User: Which surface does this nanobody cover on its target, an Rrf2 family transcriptional regulator from unclassified Candidatus Riflebacteria?

Target: MFMKISTRSRYGLRIMVELAQNAGKGLISAETIAKKQEISEKYIHLLVGPLISAGLVRAVRGAQGGYEIARSSDNISALDVIAAIEGKTEPAPCLGQKFTCSRETDCATQDLWKTLASAVDNVLADCTLTSLMYRHRSKQEAAITYQI

Starting nanobody: EVQLVESGGGLVQPGGSLRLSCAASGVTSDYNRMGWFRQAPGKGREFVATHLSLPNSERTNYADSVKGRFTISRDNAGNSVYLQMNSLRAEDTAVYYCLFTSFGYGVGGNSYTYWGQGTQVTVSS

Co-folded model of the target and the binder:
């Protein structure tokens, strides 16, 4: 099965980049993230849950509450964010089943798909939030120059 | 069903050492992240260390506050993670939580994240 990058995953990455940019500047509200990233506040609330569950975002309750990145942007990769958004953390399918060769699966074909998936995951694991922030700034600067 | 069993917490004097263990049972993937977070009284949960196991590579990361004092490691089977804590200080007092993320092949597959129930570490003279 080939990986698909959903809209949810793209928005999750944008939320995490915003939190990384705000690191060390205090908590940031969903309203502020929504305004800066042009994502509905309701949708941000849906996405931060998985991000908190995966240990990527820390939430503080109360009138002065908000969100902050749970660890350094150098230590969070695109793989971590996408896995949190696309993965499952619900209790009902606590399926810690061993990955085994299914009776319907050709082992040789399965080895090929595992190799491809691993290559994609290694690329995503090498892509830190820090590198995404740098790439984003570089593209914005280039786009502005081109438009002028 | 994945279960995380944490152990090794306790009471220790400043300057002492403890070794935390977290064993993950029911795990089906050699491709995973294991790590430690902690929560001191009245504070939010704080990152401590992680170990990411990938095909043909691995990565470790530490919070600045523990670098040089704490070491994360794995057993040969990769289903247990350890946190060796040396030169303990009063500010290391917290409940320590194990985190385990099992990745499927390709992001968006059968990826699951689990938290342990925590083990208390108290550093007191």
């Amino acid at each position: 099965m080939f990986m698909k990058i959903s809209t949810r995953s793209r928005y999750g990455l944008r939320i995490m980049v915003e939190l990384a940019q705000n690191a060390g500047k205090g908590l940031i509200s969903a309203e502020t993230i929504a305004k800066k990233q042009e994502i509905s506040e309701k949708y941000i609330h849906l996405l931060v849950g998985p991000l908190i569950s995966a240990g990527l975002v820390r939430a503080v309750r109360g009138a002065q509450g908000g969100y902050e990145i749970a660890r350094s942007s150098d230590n969070i990769s695109a793989l971590d964010v996408i896995a949190a958004i696309e993965g499952k953390t619900e209790p009902a399918p606590c399926l810690g089943q061993k990955f085994t060769c299914s009776r319907e699966t050709d082992c040789a074909t399965q080895d090929l798909w595992k190799t491809l998936a691993s290559a994609v995951d290694n690329v995503l694991a090498d892509c830190t939030l820090t590198s995404l922030m740098y790439r984003h700034r570089s593209k914005q600067e280039a786009a502005i120059t081109y438009q002028i | 069903e994945v279960q995380l069993v944490e152990s090794g917490g306790g009471l220790v004097q400043p300057g002492g050492s403890l070794r935390l263990s977290c064993a993950a049972s029911g795990v089906t993937s050699d491709y995973n992240r294991m790590g430690w977070f902690r929560q001191a009284p009245g504070k939010g949960r704080e990152f401590v260390a992680t170990h990411l196991s990938l095909p043909n590579s691995e990565r470790t990361n530490y919070a600045d506050s523990v670098k040089g004092r704490f070491t994360i490691s794995r057993d040969n089977a990769g289903n247990s993670v350890y946190l060796q804590m040396n030169s303990l200080r009063a500010e290391d007092t917290a409940v320590y939580y194990c985190l385990f993320t099992s990745f499927g092949y390709g992001v968006g597959g059968n990826s699951y994240t689990y938290w342990g129930q925590g083990t208390q570490v108290t550093v007191s003279s």

Model: It covers a largely helical face, including target L79, D80, A83 and D121, plus neighbouring loops. Numbering runs sequentially along each chain, without an antibody scheme. All structures and outcomes here are computed, so real binding may differ.

User: How would T50→Y/F103→L change engagement with the target?

Model: Predicted engagement weakens, so the starting design remains the baseline. In CDR2, T50 grazes target R71, while CDR3's F103 rests on target L79 and A83. The variant has no reliable pose, and either mutation could be responsible.

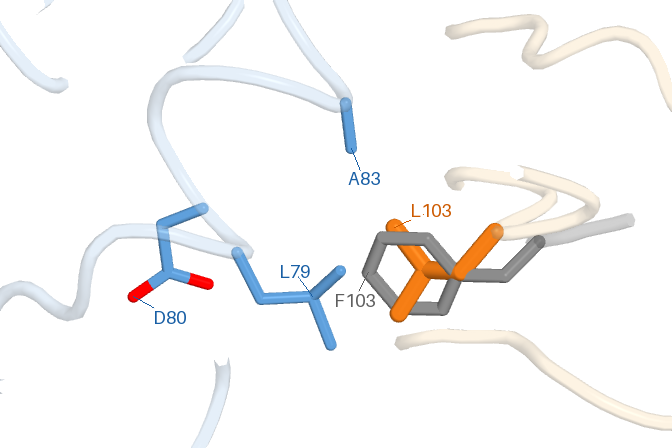
F103→L near target L79, D80 and A83, with the old side chain gray, the new orange and target residues blue. These views use one predicted model apiece and draw its polar contacts as dashes; some don't hold up in repeat predictions, and the text doesn't count them.

User: Can you explain how N110→G affects recognition?

Model: Predicted recognition improves greatly, making this the baseline. The CDR3 asparagine has no stable contact, whereas glycine brushes target A83, E86 and G87. Binder S111 gains a backbone hydrogen bond with target A83, and binder S57 and R59 bond to target N122. Glycine's flexibility may let the loop settle closer.

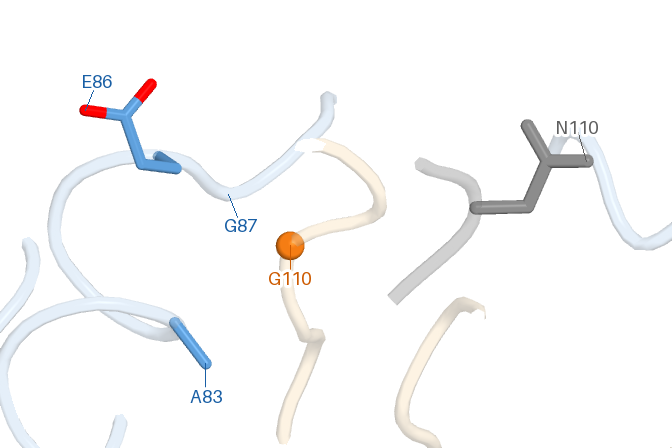
N110→G near target A83, E86 and G87, with the old binder overlaid on the new pose.

User: Would swapping the baseline for T113→V improve our hit?

Model: No, it is a large predicted setback. CDR3's T113 lies against target S53 and A54, and valine yields no dependable pose. Their shapes are similar, suggesting the hydroxyl matters.

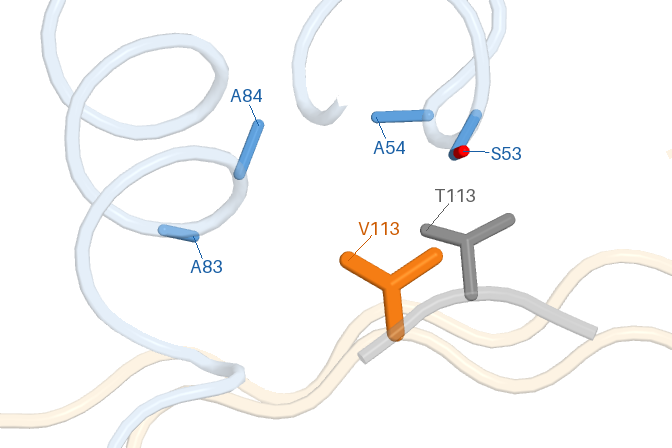
T113→V beside target S53 and A54.

User: Does Y31→R/L52→F give better affinity than the baseline?

Model: Yes, predicted affinity is better, and both carry forward. In CDR1, a glancing tyrosine contact becomes a salt bridge with target D121. In CDR2, leucine only skims target A125, while phenylalanine packs against it and target L79. Either may outweigh the lost hydrogen bonds to target N122.

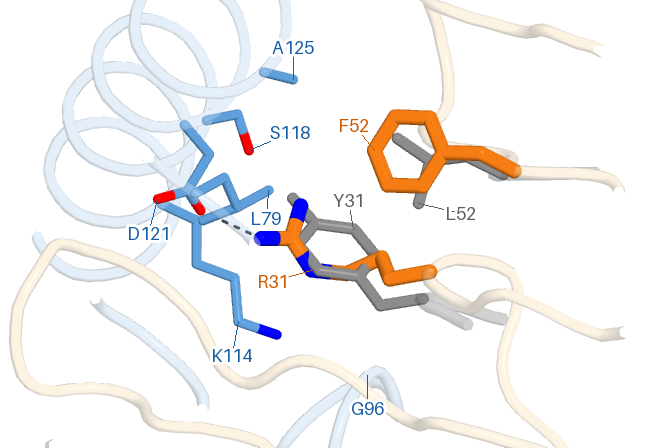
Y31→R/L52→F with target L79, D121 and A125.

User: Characterise the effect of R31→S/G110→K on binding.

Model: It is predicted to be very unfavourable, with no trustworthy pose. Serine cannot form the salt bridge to target D121, and lysine may crowd the loop near target E86.

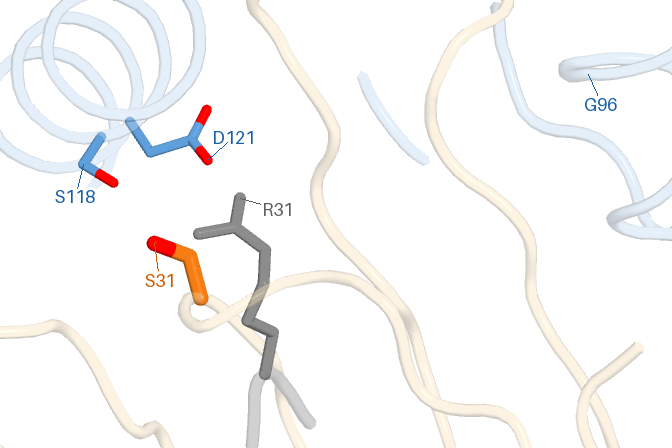
R31→S near target S118 and D121.

User: How would T113→V change engagement on the current baseline?

Model: Modelled engagement weakens sharply. Valine keeps threonine's contact with target A54, but binder S111 loses its hydrogen bonds to target A83. Threonine may help shape the loop.

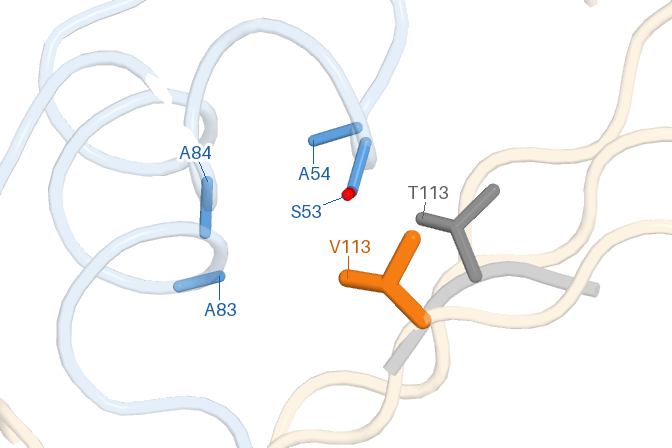
T113→V near target A54, A83 and A84.

User: What does the binder mutation S53→R do to recognition?

Model: Predicted recognition suffers. Neither side chain at this CDR2 position holds a target contact, yet binder L54 leaves target D121 and binder R59 loses its bond to target A125's backbone. Any effect seems indirect.

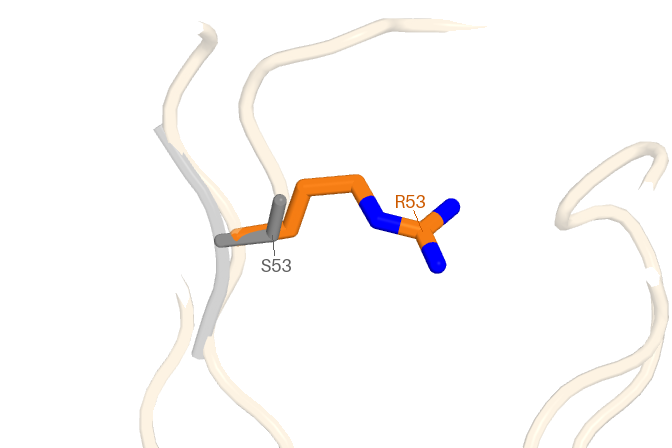
Binder S53→R, with no target residue close enough to draw.

User: Would S57→T/Y105→F make a better hit?

Model: No, the prediction is a major setback. CDR2 position 57 still grazes target N122 but leaves D126. In CDR3, either ring at 105 packs against target K114 and A117. Binder S111, however, loses hydrogen bonds to target A83 and A84, for no obvious local reason.

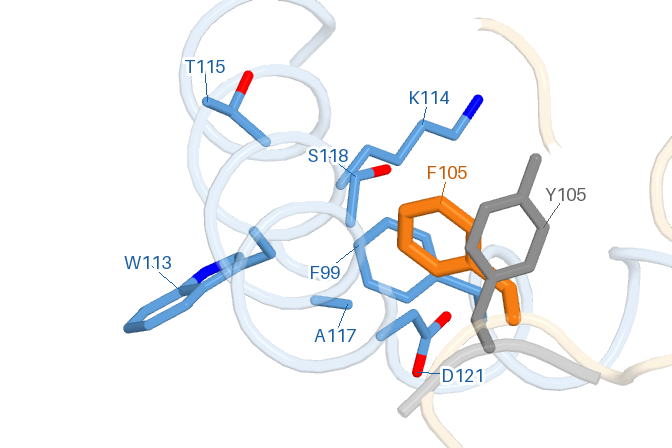
Y105→F beside target K114 and A117.

User: Does D30→M/R31→K improve affinity?

Model: No, expected affinity is much poorer. CDR1 position 30 stays out of contact, and lysine preserves the salt bridge to target D121. Framework residues F37 and N61 lose a contact with target G55 and a hydrogen bond to target N75, respectively. Keeping that charge apparently isn't enough.

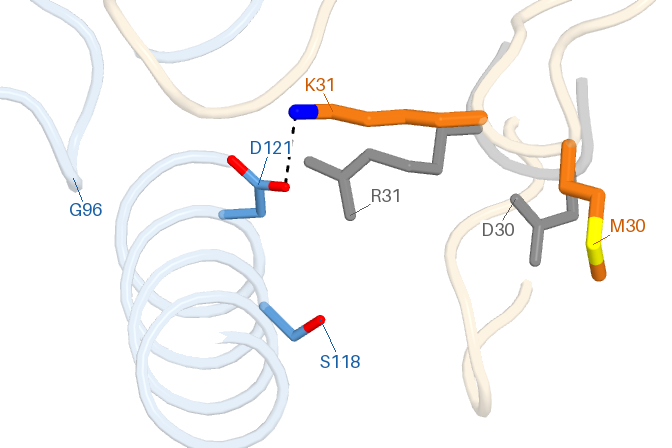
D30→M/R31→K near target S118 and D121.

User: Characterise the effect of G110→H.

Model: It is unfavourable for predicted binding. Histidine gives up glycine's light contacts with target A83, E86 and G87, and binder S111 loses its backbone pairing with A83. As with asparagine, a side chain here seems to hinder close approach.

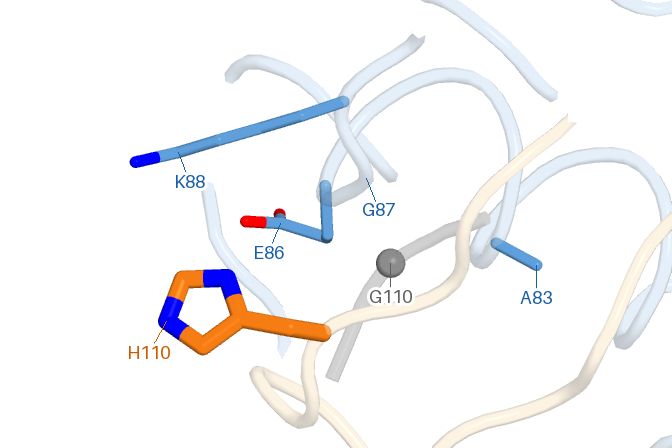
G110→H near target A83, E86 and G87.

User: How would T101→I/G108→R alter engagement?

Model: Predicted engagement strengthens, giving a new baseline. Both CDR3 positions previously make little or no contact. Isoleucine now supplies nonpolar packing on target A54, replacing binder T113's, while arginine hydrogen-bonds to target K4's backbone, where glycine merely brushes target E86. Their contributions cannot be separated.

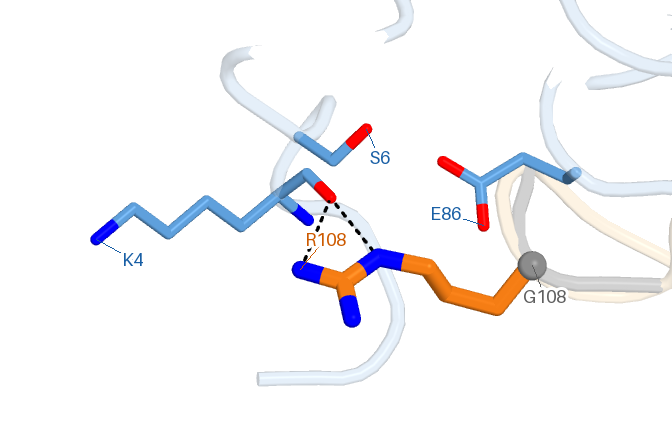
G108→R with target K4, S6 and E86.

User: How does R33→K/G110→A affect recognition?

Model: Predicted recognition suffers badly, and no convincing pose emerges. CDR1's R33 forms a salt bridge with target D80 and packs against target R71 despite their like charges. Lysine may not reproduce that geometry, or even alanine may be too big at 110.

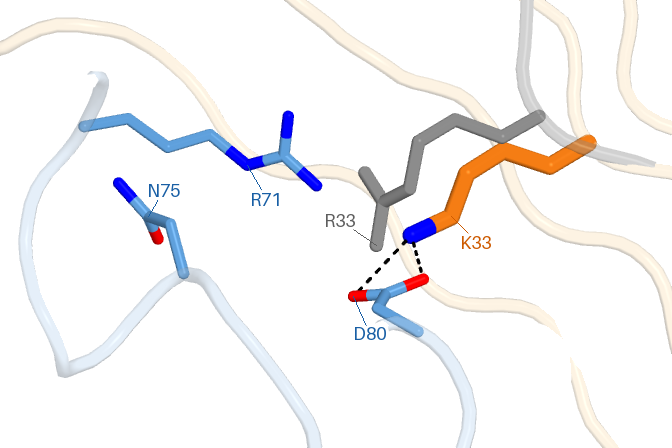
R33→K near target R71, N75 and D80.

User: Would switching to G104→Y/Y114→L improve the hit?

Model: No, it is a predicted setback. In CDR3, glycine only skims target D121, whereas tyrosine packs against target K88, A92 and L95 and bonds to A92's backbone. Leucine drops Y114's slight contact with target P91 and A92, and binder Y112 leaves target K88. The added contacts apparently don't compensate.

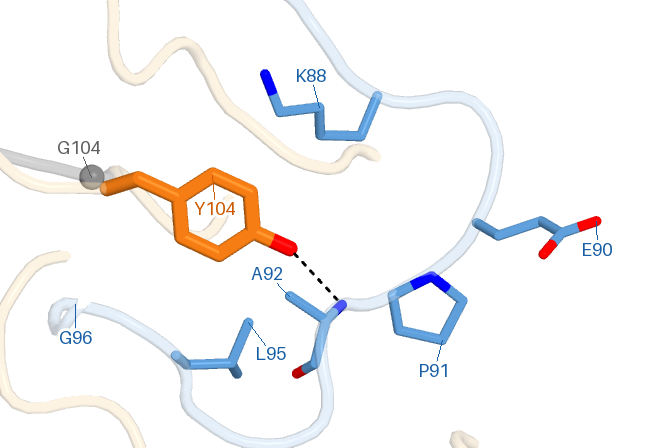
G104→Y with target K88, A92 and L95.

User: Does Y105→F/T113→I give better affinity?

Model: No, computed affinity is far poorer. Phenylalanine adds contacts with target Q97 and F99, and isoleucine packs against target A54 and T89. But hydrogen bonds from binder S111 to target A83 and binder R108 to target K4 disappear. Either missing hydroxyl might unsettle CDR3.

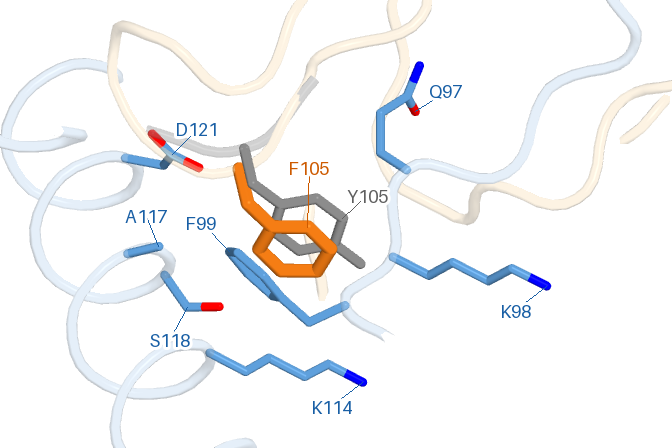
Y105→F near target Q97, F99, K114 and A117.

User: Characterise the effect of V107→W/G109→W.

Model: Predicted binding suffers heavily. Position 107 moves from target M3 and I5 to target W113 and A117. Position 109 goes from grazing target K88 to packing against target M3, I82 and L124, among others. Binder R108 loses its bond to target K4, suggesting the bulky rings displace CDR3's tip.

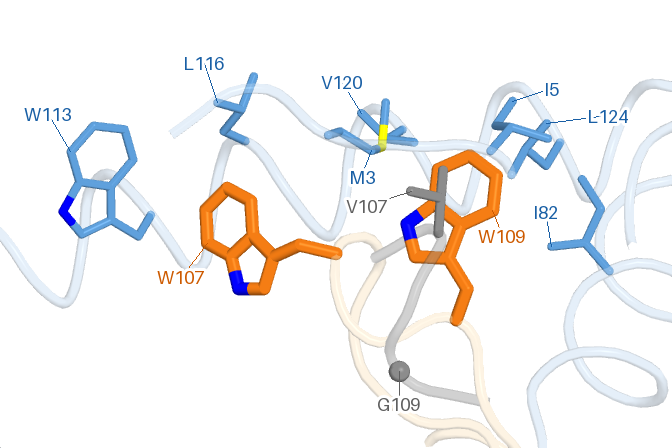
V107→W/G109→W near target M3, I82 and W113, with the old binder overlaid on the new pose.

User: How would binder S53→R change engagement on this baseline?

Model: Predicted engagement is essentially unchanged, so the baseline stays. Again, neither residue makes a lasting target contact, and the contacts don't explain why the earlier penalty is absent.

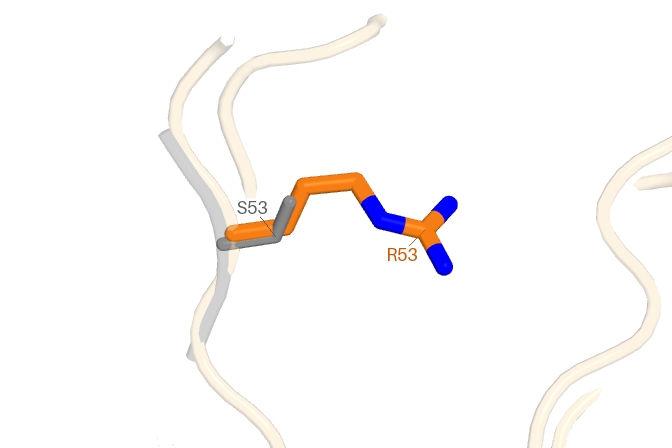
Binder S53→R, with no target residue near enough to show.

User: Which design comes out best?

Model: The one carrying Y31→R/L52→F/T101→I/G108→R/N110→G, which has a confidently modelled interface and is predicted to bind far better than the start.

Final sequence: EVQLVESGGGLVQPGGSLRLSCAASGVTSDRNRMGWFRQAPGKGREFVATHFSLPNSERTNYADSVKGRFTISRDNAGNSVYLQMNSLRAEDTAVYYCLFISFGYGVRGGSYTYWGQGTQVTVSS

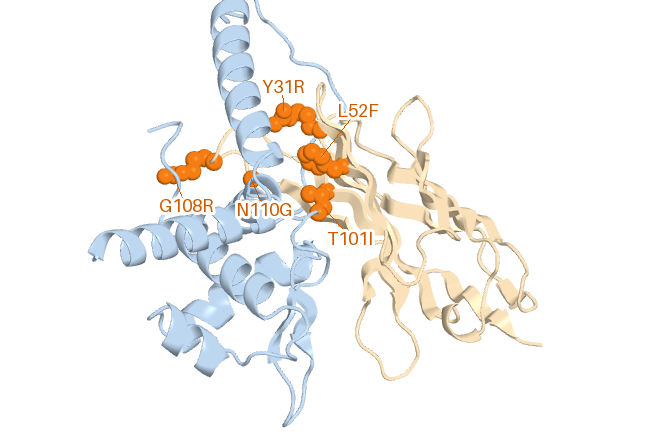
The final complex, target pale blue and binder pale orange, with changed side chains as orange spheres.

User: What does this target want from a binder?

Model: The predictions favor arginines at binder 31 and 33, facing target D121 and D80, and aromatics at 52 and 103 over the nonpolar patch around target L79. Binder I101 covers target A54, Y105 rests on target K114 and A117, and V107 and R108 engage the target's N-terminal loop. Several of these preferences rest only on paired mutations.

The clearest are glycine at 110 and threonine at 113, which appear to support binder S111's backbone pairing with target A83. The predictions argue against side chains at 110, purely nonpolar replacements at 113, and paired tryptophans at 107 and 109. Extra packing seems a poor trade when it costs CDR3 its hydrogen bonds to the target's backbone.